Engineer: A tryptophan on a strand, flanked by an arginine and more aromatic residues, marks our site on the nickel-type superoxide dismutase maturation protease from a Chloroflexota bacterium.

The target sequence is: MPGRRWRFAAFPMRIHGSSMLPLLPEGALVLAVPVSARTVLRVGDVVAARRPDRPQVELIKRISEIRAPGTYYLLGDNPLESTDSRHFGVVTQEHMTARVRWRYWPFPPRALS

The starting binder is a nanobody: QVQLQESGGGLVQAGGSLRLSCAASGSIESLSFVGWYRQAPGKQRELVAHSFGEDFIGYADSVKGRFTISRDNAKNTVYLQMNSLKPEDTAVYYCNALNTSAGRSDKPYWGQGTQVTVSS

Analyst: Every structure and outcome here is computed, and nothing rests on a binding measurement. Numbering is sequential along each chain, without an antibody scheme. Each step is compared with the incumbent, the best design so far.

Engineer: What does E29D+L98N do, in the binder's CDR1 and CDR3?

Analyst: It comes out behind in the prediction, so the start remains the incumbent. One swap shortens an acid and the other makes a hydrophobic position polar. Neither design has a reliable placement on the target, so contacts cannot explain the difference.

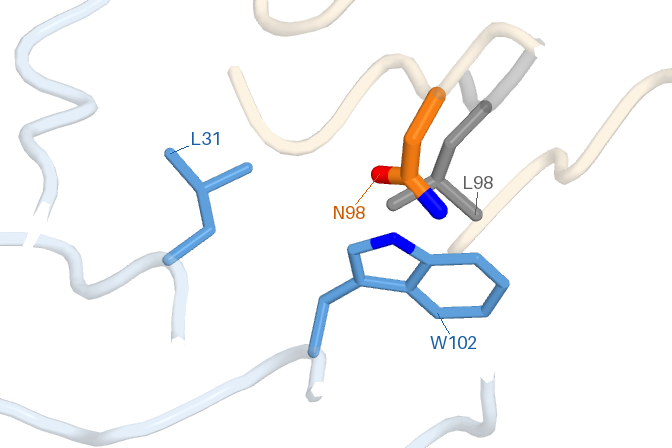
L98N is shown with the old side chain in gray, the new one in orange, and target Leu31 and Trp102 in blue. In every panel, a dashed line is a polar contact in that particular model; the text counts only contacts that most of the models share.

Engineer: What about L98I alone?

Analyst: It is predicted to be advantageous and is carried forward. The nanobody now takes a defined position, with its Ile98 against target Trp102. Isoleucine stays hydrophobic but branches nearer the backbone than leucine, which may steady CDR3 or fit the indole ring better.

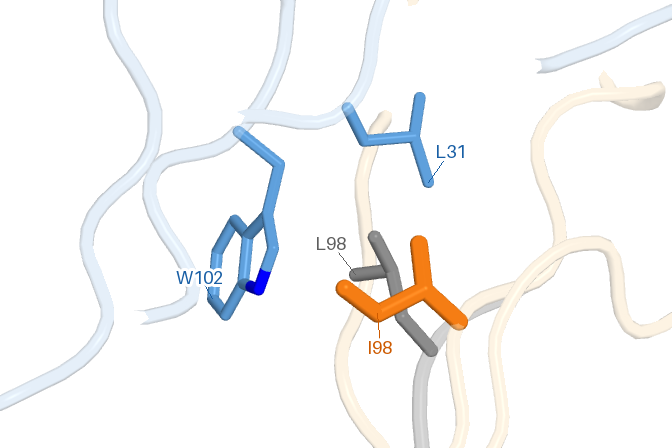
L98I is shown with target Leu31 and Trp102.

Engineer: How does H50L fare in CDR2?

Analyst: The modelled interface deteriorates sharply, and the binder keeps His50. Histidine both rests against target Tyr104 and hydrogen-bonds to it. Leucine offers neither a flat ring nor a polar group, which may be why the variant finds no dependable binding position.

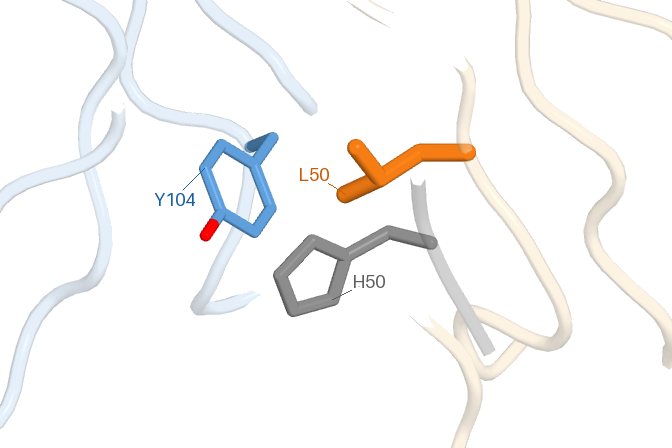
H50L is shown with target Tyr104.

Engineer: And reversing a CDR3 charge with R104E?

Analyst: That is predicted to be highly damaging and is dropped. The binder's Arg104 forms a salt bridge with target Asp45, hydrogen-bonds to the backbone of target Val40 and lies against target Arg42. Nearby positive charges on target Arg42 and Arg99 might seem to invite an acid, but with glutamate the placement becomes uncertain. The bonds arginine makes probably outweigh that repulsion.

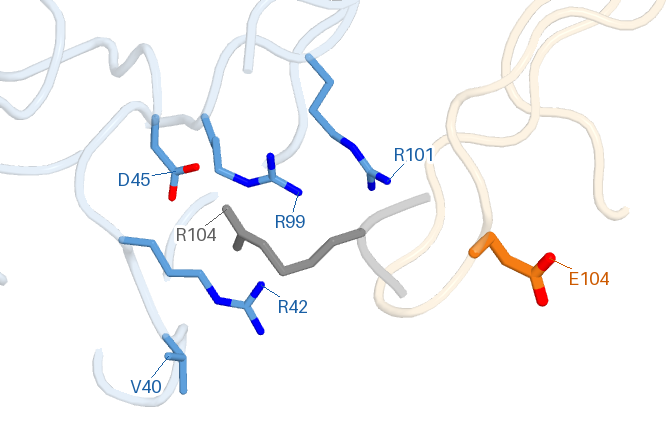
R104E is laid onto the earlier design's pose, with target Val40, Arg42, Asp45, Arg99 and Arg101.

Engineer: What happens with I98E+G103R, both in CDR3?

Analyst: The pair is predicted to bind far worse, so the incumbent stays. Ile98 had covered target Trp102, and the backbone of Gly103 had hydrogen-bonded to target Arg101; now no clear arrangement emerges. An acid on an aromatic face and an arginine beside another arginine are both plausible liabilities, but this step cannot separate them.

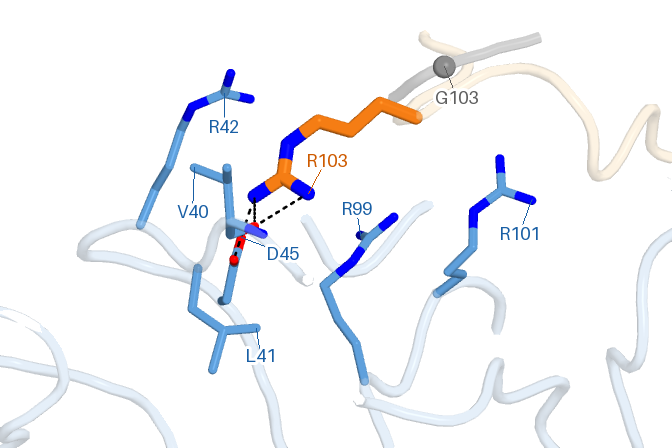
G103R is shown with target Val40, Leu41, Arg42, Asp45, Arg99 and Arg101.

Engineer: What about an aromatic ring there, with I98F?

Analyst: It comes out far behind in the prediction, and Ile98 stays. The contact with target Trp102 gives way to an unresolved complex. Since leucine also does less well than isoleucine, shape appears to matter here beyond hydrophobicity alone.

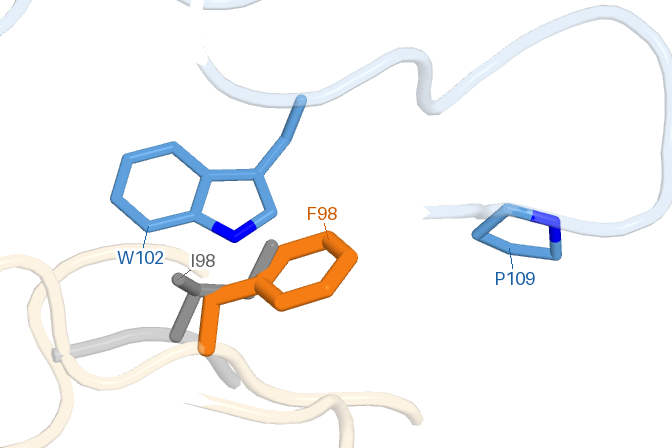
I98F is shown with target Trp102 and Pro109.

Engineer: How does R104Y compare?

Analyst: It is predicted to bind worse and is not kept. Tyrosine has no lasting partner, where arginine engaged target Val40, Arg42 and Asp45. The losses spread: binder Phe52 leaves target Tyr104, Thr100 leaves target Leu31, and Gly103 loses its backbone bond to target Arg101. That suggests the arginine helps seat the whole binder.

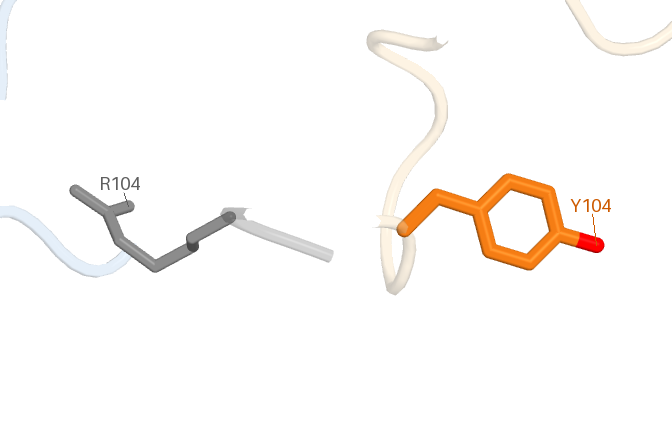
R104Y is shown with the old binder laid onto the new pose and no target residue drawn.

Engineer: What does F33R do in CDR1?

Analyst: The modelled interface deteriorates greatly, so Phe33 remains. Its ring sits against target Leu31 and Tyr104, whereas the arginine variant cannot be placed with confidence. A charged group is probably a poor match for that largely nonpolar patch.

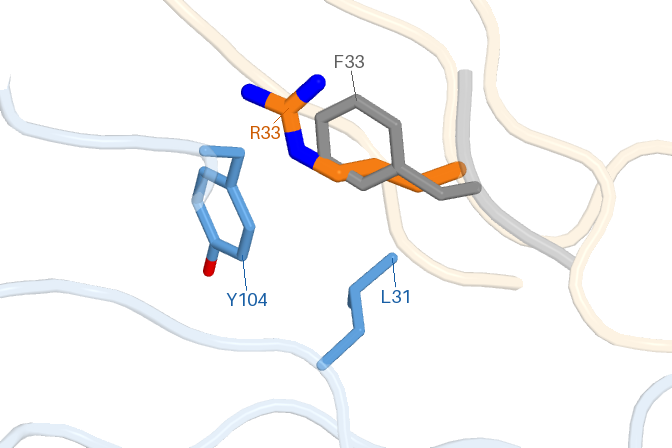
F33R is shown with target Leu31 and Tyr104.

Engineer: And D106Q, in CDR3?

Analyst: It is predicted to be damaging and is set aside. The binder's Asp106 lies against target Arg101 and forms a salt bridge with it. Neutral glutamine only grazes target Trp102, and binder Phe52 loses its contact with target Tyr104. The missing charge pair is the likely cost.

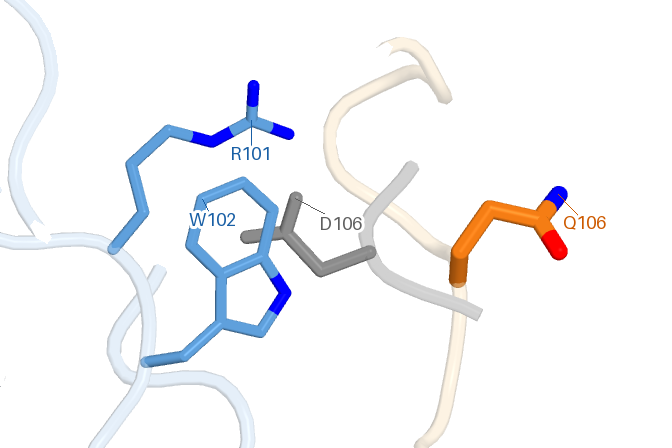
D106Q is shown with target Arg101 and Trp102.

Engineer: What about the CDR2 charge reversal D55R?

Analyst: It is predicted to bind far better and joins L98I in the incumbent. Asp55 had a salt bridge with target Arg7, while Arg55 only brushes target Ala9 and Ala10. Binder Phe33 also loses its contact with target Leu31. These contacts do not explain the gain, but they show that a modelled salt bridge is not always worth preserving.

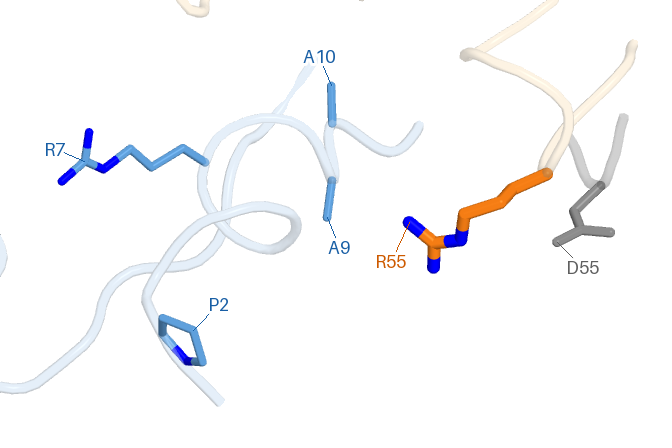
D55R is shown with target Pro2, Arg7, Ala9 and Ala10.

Engineer: How does F33R behave on this new background?

Analyst: It again comes out far behind in the prediction and is dropped. Phe33 now touches only target Tyr104, yet replacing it still leaves the complex poorly defined. Even that narrower aromatic contact seems to matter, or the position may simply not accept a charge.

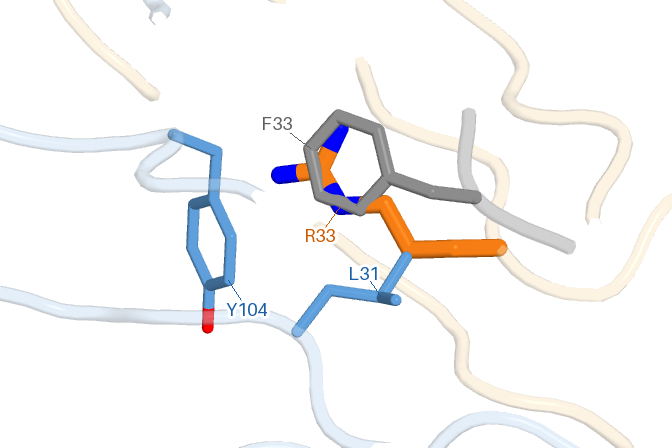
F33R is shown with target Leu31 and Tyr104.

Engineer: And F33H+R104M, across CDR1 and CDR3?

Analyst: Together they are predicted to be severely damaging, and neither is kept. No trustworthy placement remains. Histidine puts a more polar ring where phenylalanine met target Tyr104, and methionine cannot reproduce arginine's bonds to target Asp45 and Val40. Either swap, or both, could be responsible.

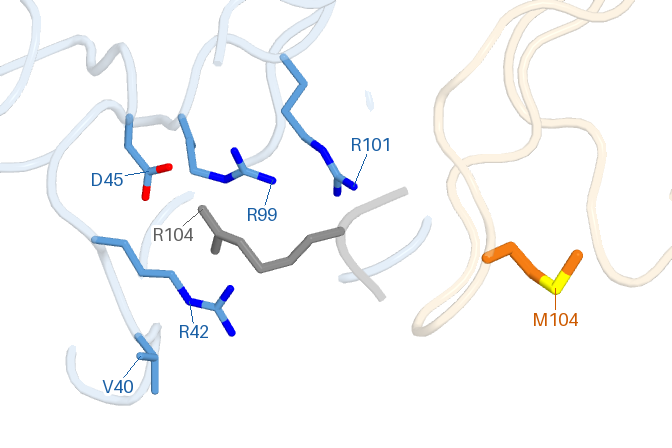
R104M is laid onto the earlier design's pose, with target Val40, Arg42, Asp45, Arg99 and Arg101.

Engineer: What comes of F52V+T100L, in CDR2 and CDR3?

Analyst: The modelled interface improves, and both swaps enter the incumbent. Val52 keeps phenylalanine's contacts with target Ala10, Phe11, Pro12 and Leu31, though it no longer reaches target Tyr104. Leu100, like threonine, lies against target Leu31 and Arg101.

The backbone hydrogen bond to target Arg101 passes from binder position 100 to Ser101. Binder Phe33 regains target Leu31, while Asp106 stops packing against target Arg101 but keeps its salt bridge. A smaller side chain and a more hydrophobic one may fit better around that target leucine, though neither can be credited alone.

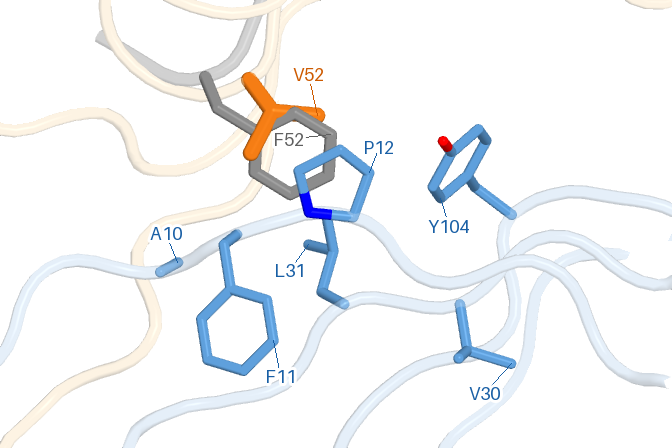
F52V is shown with target Ala10, Phe11, Pro12, Val30, Leu31 and Tyr104.

Engineer: What does G53N do in CDR2?

Analyst: It is predicted to be tolerated, with no real change, so the incumbent stands. Glycine has no consistent contact, and asparagine adds a hydrogen bond to the backbone of target Ala10. The cost of taking an amide out of water may cancel that benefit.

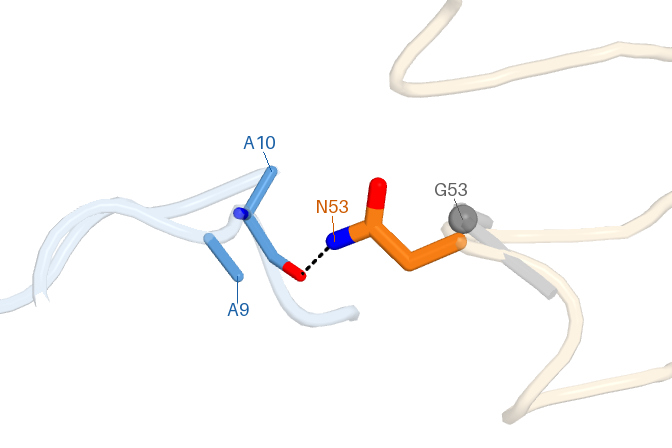
G53N is shown with target Ala9 and Ala10.

Engineer: And S32N in CDR1?

Analyst: It comes out about level in the prediction and is not adopted. Serine skims target Ala10, and the larger asparagine rests on it more fully. Extra contact with this alanine apparently adds little.

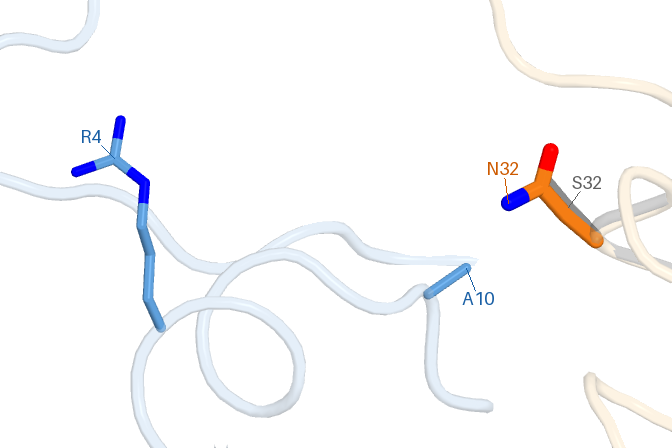
S32N is shown with target Arg4 and Ala10.

Engineer: How does R104A fare?

Analyst: It is predicted to bind worse, so the binder keeps Arg104. Alanine retains none of arginine's contacts with target Val40, Arg42, Asp45 and Arg99. Binder Ser101 and Gly103 also lose their backbone bonds to target Arg101, although Ile98 gains contact with target Leu31. As with tyrosine, the arginine seems to hold neighboring CDR3 residues in place.

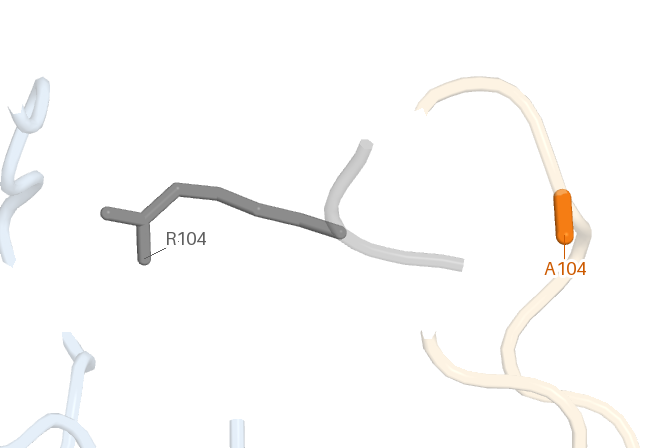
R104A is shown with the old binder laid onto the new pose and no target residue drawn.

Engineer: What about F56L+P108S, in CDR2 and CDR3?

Analyst: The modelled interface holds about steady, and the incumbent is unchanged. Leu56 covers target Phe11 and Pro12 as phenylalanine did, and Ser108 meets target Trp102 as proline did. Binder Ile98 additionally reaches target Leu31. Keeping the same partners probably accounts for the even result.

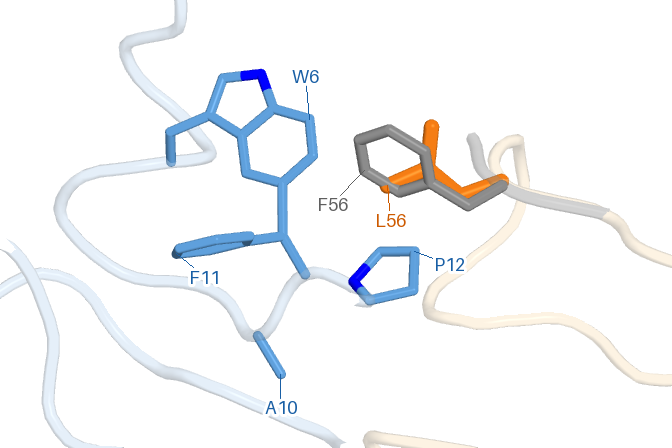
F56L is shown with target Trp6, Ala10, Phe11 and Pro12.

Engineer: And G103Q+P108K, both in CDR3?

Analyst: The pair is predicted to be tolerated without advantage and is not carried forward. Gln103 loses glycine's backbone bond to target Arg101 and finds no regular partner. Lys108 keeps the contact with target Trp102 and adds a hydrogen bond to the backbone of target Pro109. Elsewhere, binder Leu100 reaches target Trp6 and Asp106 hydrogen-bonds to target Trp102, while framework Tyr37 leaves target Pro109. Gains and losses may balance.

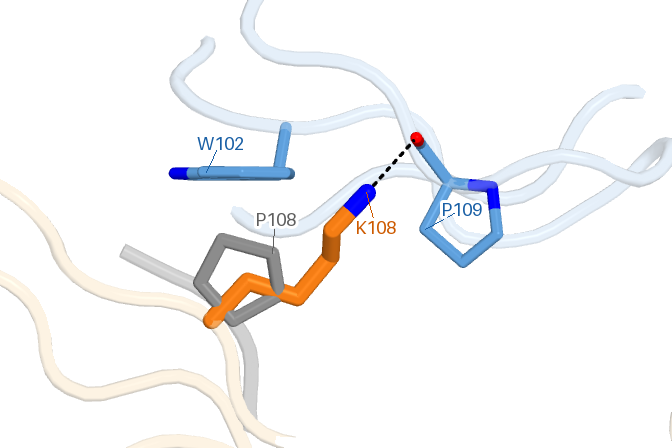
P108K is shown with target Trp102 and Pro109.

Engineer: Which design is best overall?

Analyst: The one carrying F52V+D55R+L98I+T100L. It is predicted to bind far better than the start, with a confidently modelled interface.

Its sequence is: QVQLQESGGGLVQAGGSLRLSCAASGSIESLSFVGWYRQAPGKQRELVAHSVGERFIGYADSVKGRFTISRDNAKNTVYLQMNSLKPEDTAVYYCNAINLSAGRSDKPYWGQGTQVTVSS

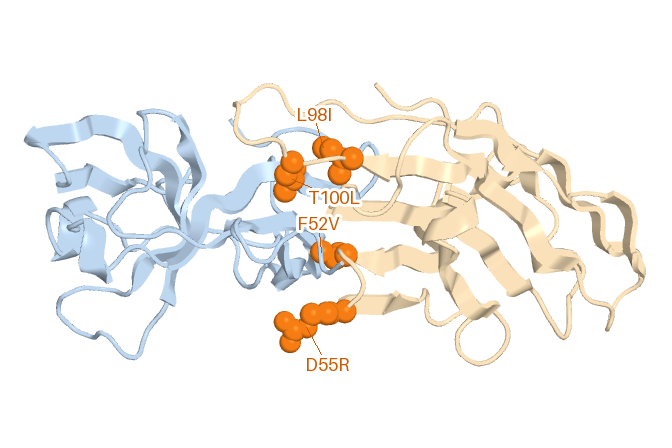
The whole final complex is shown with the target in pale blue, the binder in pale orange and the side chains that differ from the start as orange spheres.

Engineer: What does this target want from a binder?

Analyst: The predictions favor well-fitted cover for its hydrophobic strands: Ile98 on target Trp102, Phe33 and the hydrogen-bonding His50 on target Tyr104, and the pair Val52 and Leu100 around target Leu31. Binder Val52 and Phe56 also cover target Phe11 and Pro12. Framework Tyr37, Arg45, Glu46, Leu47 and Trp110 meet the target's Tyr104, Trp105, Phe107 and Pro109 patch, though no step tests them.

On the polar side, they favor binder Arg104 facing target Asp45 and the Val40 backbone, and an acid at binder position 106 facing target Arg101. Arginine is strongly preferred over aspartate at binder position 55, for reasons the contacts leave open. Binder positions 32 and 53 accept asparagine, and 56, 103 and 108 allow some paired swaps, all without gain.

The predictions argue against arginine at binder position 33, leucine at 50, phenylalanine at 98, neutralizing Asp106, and every replacement tried for Arg104, even though it sits among like charges.